A minibinder for an Exiguobacterium NERD domain-containing protein

The target was a NERD domain-containing protein from Exiguobacterium, possibly a single domain of it. Its site centred on a helical stretch near the C-terminus, bordered by loops.

Target sequence: MLQVMTASVPEPPRRRFFGNKQVNTTTYETDALCNEIRHVCRFDWMLFERIRLSDTITIPFALIGPKGLFLLLQNDAAIEWMTEESCHVMDPVHGKRLFTPHPIDQSKRIVQAVRKALKEQGVTIPIHAMTLFPKAPQMRTERIKFPTGHTFKDVRAFIVSKKSSPVQEQERKQVAFYLAQHQE

Starting binder, 71 residues: QRYLQSELADLFFRLLDPFERGRPDPEFYENETGEAAARVAAAAGLPPREQRAAGRRFRKALLRTLRRRYQ

Modelled complex:
């Protein structure tokens, strides 16, 4: 059974002179992800949300189970075309524009940071990362090796594609504890 | 640092297991789990400020995890 280990409780909106802010909907997205993956994550899986790595980097979802650690990253740009060297958007006013920084370079840095942090604790497990582009359904890629997708169905397919690994229970517990400490 | 995180992870999951199987003592979880984690950090040789910080982070993570399971 997939276990959802933690979730932020939204703070009540503060009264403001000009009105109230809408409370976030991250619980809805978590339910949608869980509904998509629960049949492929049946035993010894734990899901964590909003893993804070720095003031500017938060991983939306992390999943730890028998196949290792999954980092589910997200980029909200409406990307048209992406290669290893460049990434472009289509601007209705200016046409084709370079999008910087390159989303895959950022994703690779995040993966490297997590791998290093776990290695410093003596944990070496498979890390599988995918970057979702939910606002770029027509995105084309050329020779991109880093996993990409657009929906939670792509996350399900990504999980299915990975082989089980001899990840020991103690290592899974250490990874889960690491994630719990960094969860917002 | 290697042994510290492993021992804290063991403590974390030991505290989750009884909470799920029985009636939790909320005052224990609010007041004593952080100190228990700080004692693990002390045994690992961390200085007192780091012991207290480890305790606070541990308790925060534990309580967030428990909230999800008992909504």

At the start, binder L8, A9 and F12 in helix 1 and F58 in helix 3 gathered around target F177, while binder S6 and D10 hydrogen-bonded to target Q170. All structures and binding changes here were computed, and none was observed experimentally. Each step altered the parent, the best design up to that point.

Step 1. With F12->M, F13->D and F58->Y, the complex was predicted to form less readily. In the parent, these phenylalanines covered target M46, K173, A176, F177 and A180. The variant could not be placed reliably. A charged aspartate on this largely nonpolar surface was a plausible cost, though no change was tested alone.

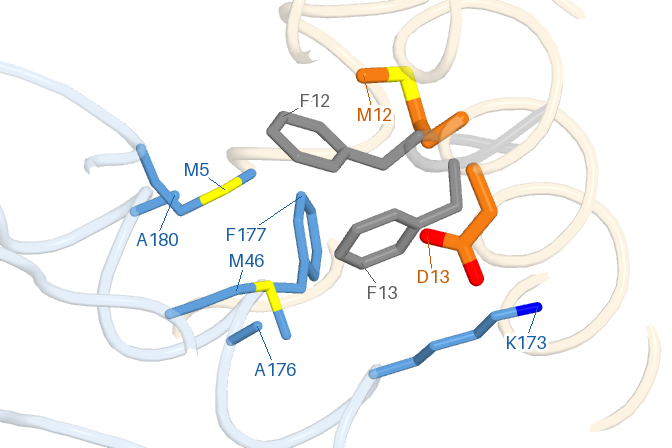
F13->D and F12->M laid onto the parent's pose near target M46, K173, F177 and A180, with old side chains gray, new ones orange and target residues blue. In every panel, a dashed line is a polar contact in that particular model; the text counts only contacts that most of the models share.

Step 2. In this binder, Y3->H, P18->R and R23->E together greatly boosted predicted binding. Positions 3 and 18 in helix 1 and loop position 23 had no steady target contact before or after. The binder settled differently on the target, but contacts at these positions did not explain the gain. This variant became the parent.

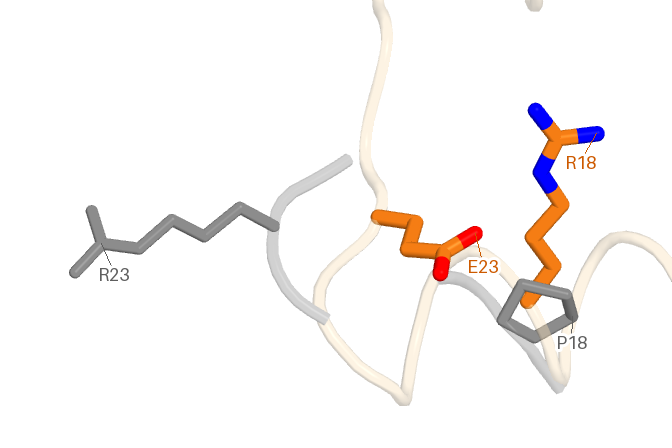
R23->E and P18->R, with no target residue near enough to draw.

Step 3. The A9->V variant was expected to bind far worse. Alanine lay against target Q174 and F177, and valine reached K173 as well. However, the binder moved, and its R2 and Q5 left the target's Q121–G122 patch. The branched side chain probably needed more room than this close approach allowed.

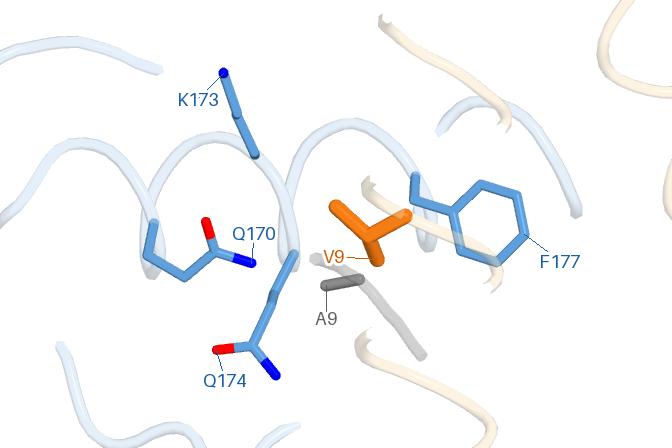
A9->V beside target Q170, K173, Q174 and F177.

Step 4. After R69->E, the modelled complex formed less readily. This helix 3 arginine had rested on target M5, whereas glutamate only grazed target L47. The pose shifted, and binder S6 lost its backbone hydrogen bond to target Q170. Arginine's longer side chain may have helped position the binder.

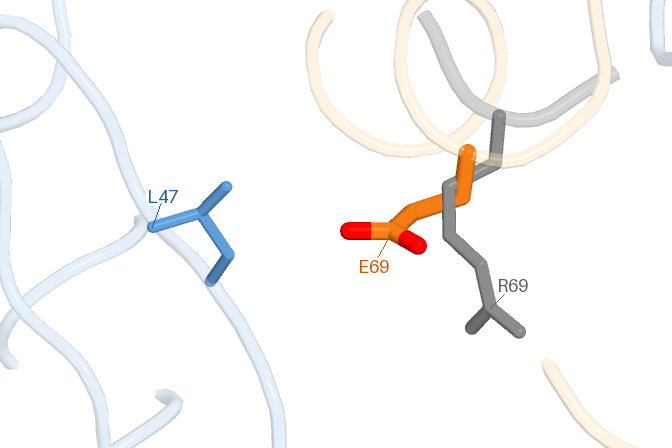
R69->E near target L47, with the parent laid onto the new pose.

Step 5. Here, A61->I strengthened predicted binding. In helix 3, alanine had touched target Q181, and isoleucine covered A180 too. Binder R64 traded its hydrogen bond to the backbone of target Q183 for bonds to those of A180 and Q181, and binder E30 gained contact with target R16. The larger nonpolar side chain likely filled spare room. This change was carried forward.

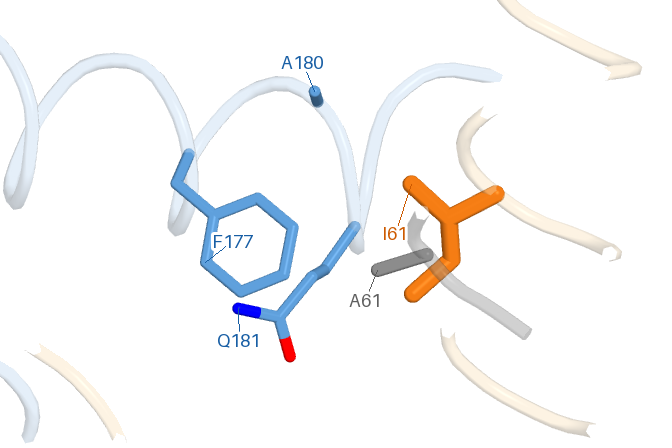
A61->I beside target F177, A180 and Q181.

Step 6. As for P26->E, the variant was predicted to bind about the same. Proline in helix 2 had brushed target R16, F17 and F18. Glutamate formed a salt bridge with R16 and leaned on the phenylalanines, but binder E30 lost its contact with R16. Gain and loss may have cancelled, and the parent was kept.

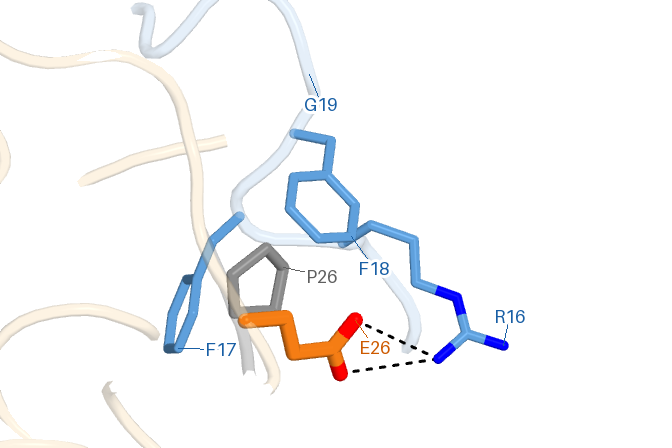
P26->E beside target R16, F17, F18 and G19.

Step 7. Given E30->Q, R64->P and R67->I, the complex was expected to form far less readily. The old residues had hydrogen-bonded to the target: E30 to F17, R64 to A180 and Q181, and R67 to R15 and N24. No replacement held a steady contact, and the shifted binder released target K21, despite gains at target Q170 and F177. Proline may also have distorted helix 3.

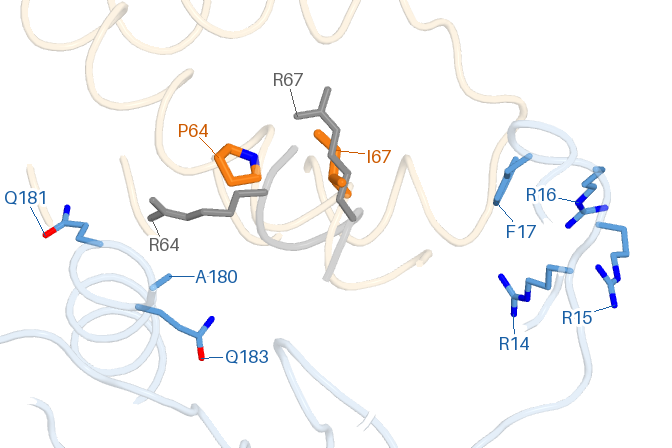
R67->I and R64->P near target R15, F17, A180 and Q181.

Step 8. Together, F12->P, P26->I and F58->D sharply reduced predicted binding. Binder F12 and F58 had pressed against target F177, while P26 only skimmed the target's R16–F18 loop. No reliable pose emerged. Lost aromatic packing and a proline within helix 1 were likely, but unseparated, causes.

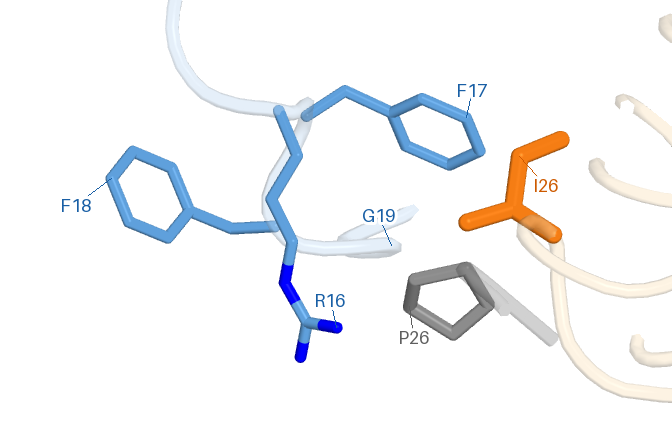
P26->I laid onto the parent's pose beside target R16, F17 and F18.

Step 9. The F19->W variant bound far worse in the prediction. Phenylalanine in helix 1 had lain against target K21, but tryptophan found no steady partner. The binder moved, and its E20, G22 and P24 also lost that lysine. The larger ring seemingly did not fit this arrangement.

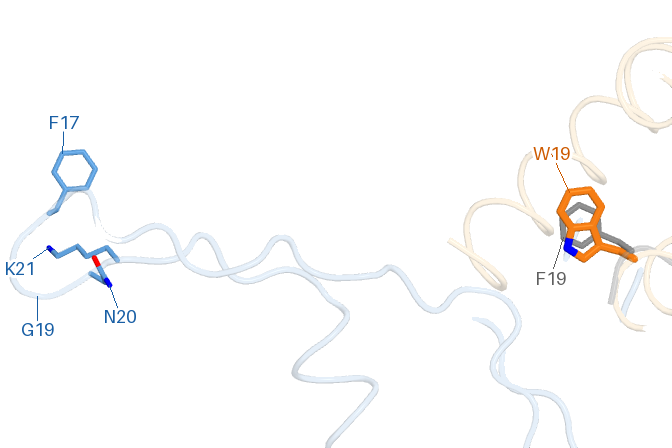
F19->W near target F17, G19, N20 and K21.

Step 10. With F19->L, R21->K and E27->Q, the complex was predicted to form much less readily. Binder F19's packing and R21's faint touch on target K21 disappeared, while position 27 remained without steady contact. The pose shifted, and binder E20, G22 and P24 again lost the lysine. Alongside step 9, this suggested that phenylalanine's shape mattered, although leucine was not tested alone.

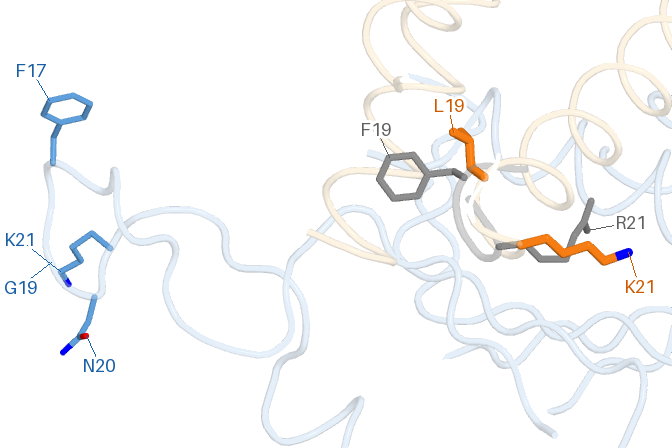
Binder F19->L and R21->K near target F17, G19, N20 and K21.

Step 11. In this binder, R2->Q, A9->P and E27->L greatly weakened computed binding. R2 had contacted target Q121 and G122, A9 had met target Q174 and F177, and E27 had no steady partner. The variant's placement was uncertain. Proline, which lacks the backbone NH that helices rely on, may have disrupted helix 1.

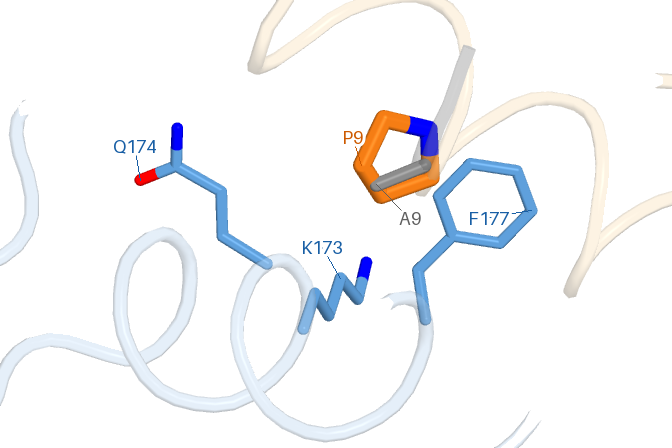
A9->P beside target K173, Q174 and F177.

Step 12. For D25->S, the prediction was far worse binding. Neither residue at this loop position steadily touched the target, yet the binder shifted and its F19, E20 and G22 lost target K21. Aspartate perhaps stabilized the turn into helix 2, supporting the interface indirectly.

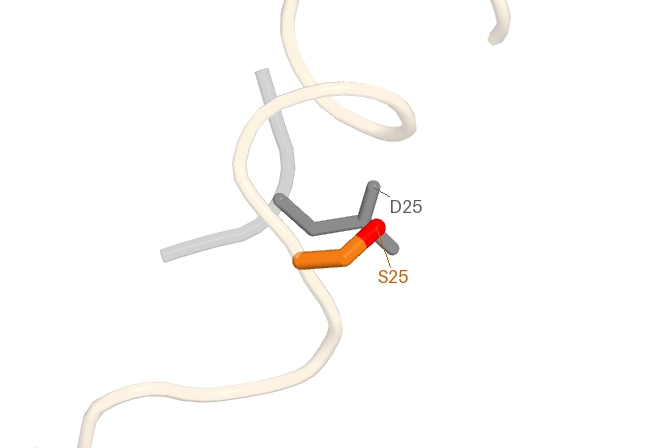
D25->S, with no target residue near enough to draw.

Step 13. After L16->Q, R21->K and E30->L, the modelled complex formed far less readily. Light contacts from binder L16 to target M5 and binder R21 to target K21 vanished, as did E30's hold on target R16 and F17. Binder R68 also left target A7. Leucine's side chain could not replace glutamate's hydrogen bond to the F17 backbone, which may have contributed.

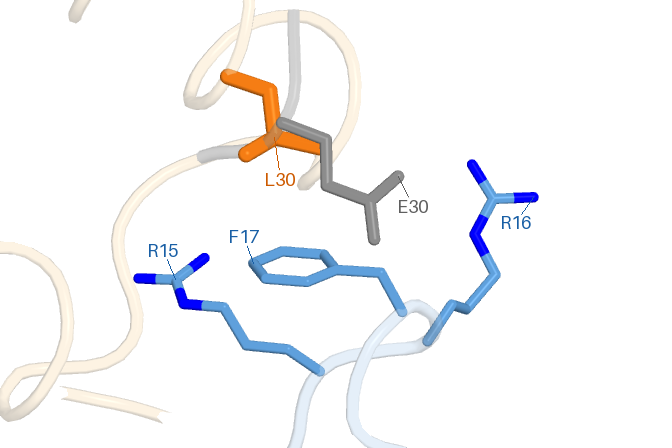
E30->L near target R15, R16 and F17.

Step 14. Combining S6->D, F12->R and P24->E greatly reduced predicted binding. S6 had hydrogen-bonded to target Q170, F12 had covered target F177 and A180, and P24 had rested on target K21. No dependable pose was found. Placing charges at these packing and hydrogen-bonding positions was probably costly.

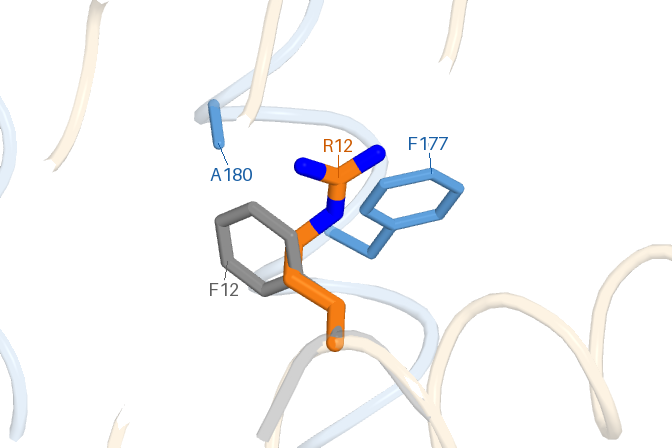
F12->R laid onto the parent's pose beside target F177 and A180.

Step 15. The P26->V variant was expected to bind far worse. Valine settled against target F17, where proline had only brushed R16 through F18, and binder E30 lost contact with target R16. Step 6 had incurred the same loss, but valine offered no compensating salt bridge, possibly explaining the difference.

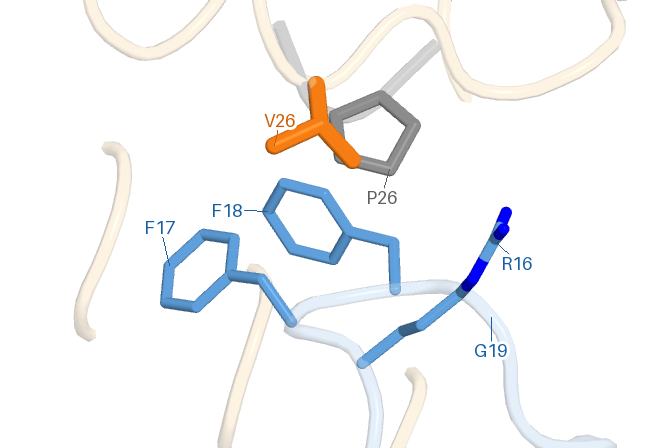
P26->V beside target R16, F17, F18 and G19.

Step 16. Given Q5->K, E20->Y and R68->G, the complex was predicted to form far less readily. Q5 had touched target Q121, E20's backbone had bonded to target K21, and R68 had engaged target A7, N24 and E184. The variant had no trustworthy pose. Glycine removed a well-connected side chain and may have loosened helix 3, though its share of the loss was unknown.

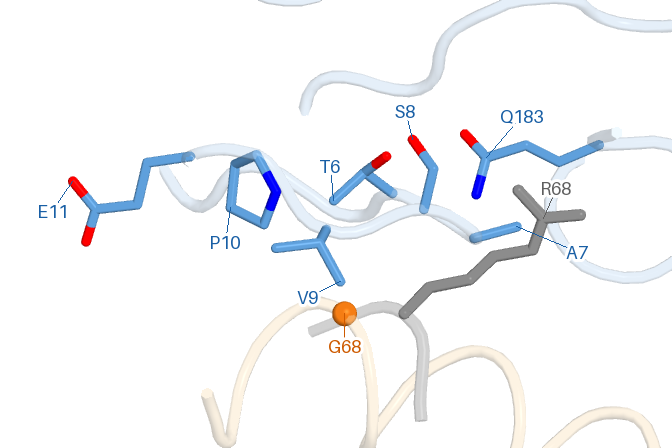
R68->G near target T6, A7, S8 and Q183.

Step 17. On its own, P24->E reduced predicted binding. The loop proline had lain against target K21, whereas glutamate made no steady contact despite its complementary charge. Binder F19, E20 and G22 lost the lysine too, suggesting that proline's rigidity had helped shape the loop.

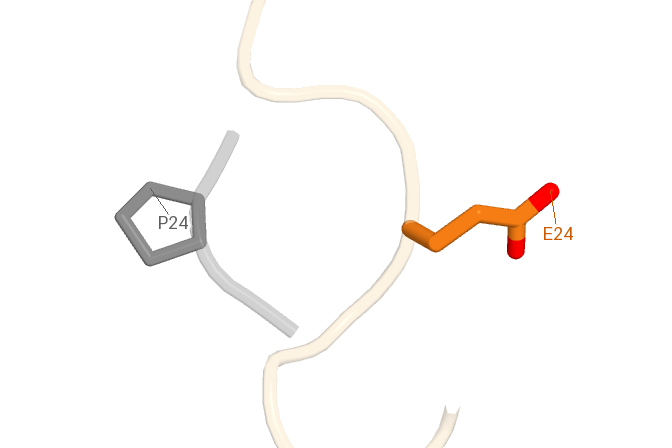
P24->E, with the parent laid onto the new pose and no target residue near enough to draw.

The best design came from step 5 and carried Y3->H, P18->R, R23->E and A61->I. It was predicted to bind far better than the start, with a confidently modelled interface.

Final sequence: QRHLQSELADLFFRLLDRFERGEPDPEFYENETGEAAARVAAAAGLPPREQRAAGRRFRKILLRTLRRRYQ

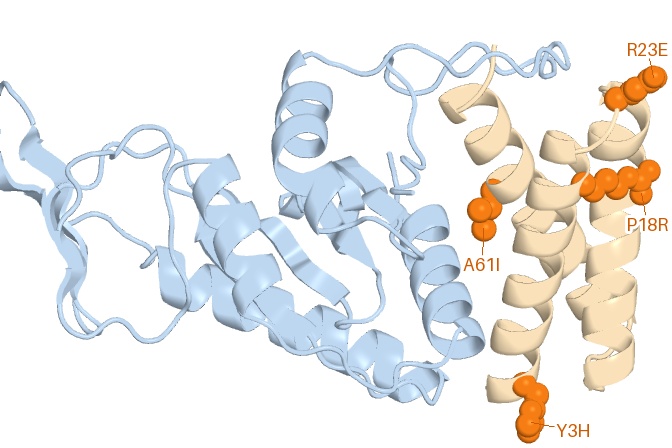
The final complex, with the target pale blue, the binder pale orange and side chains differing from the start as orange spheres.

At the target's helical patch, the predictions favored nonpolar packing: binder L8, F12 and F58 around target F177, F13 against target M46, K173 and A176, a small alanine at position 9, and a larger isoleucine at 61 against target A180 and Q181. Hydrogen bonds from binder S6 and R64 flanked this core.

At the target's N-terminal loops, they favored binder F19, P24 and the backbone of E20 and G22 around target K21, glutamate at 30 for target R16 and F17, and arginines at 67 to 69. Away from direct contact, they favored binder D25 and, as a set, H3, R18 and E23. They argued against enlarging A9, replacing F19, placing valine at 26 or glutamate at 24 or 69 and, from combined changes only, putting charges in the aromatic core or prolines within the contacting helices.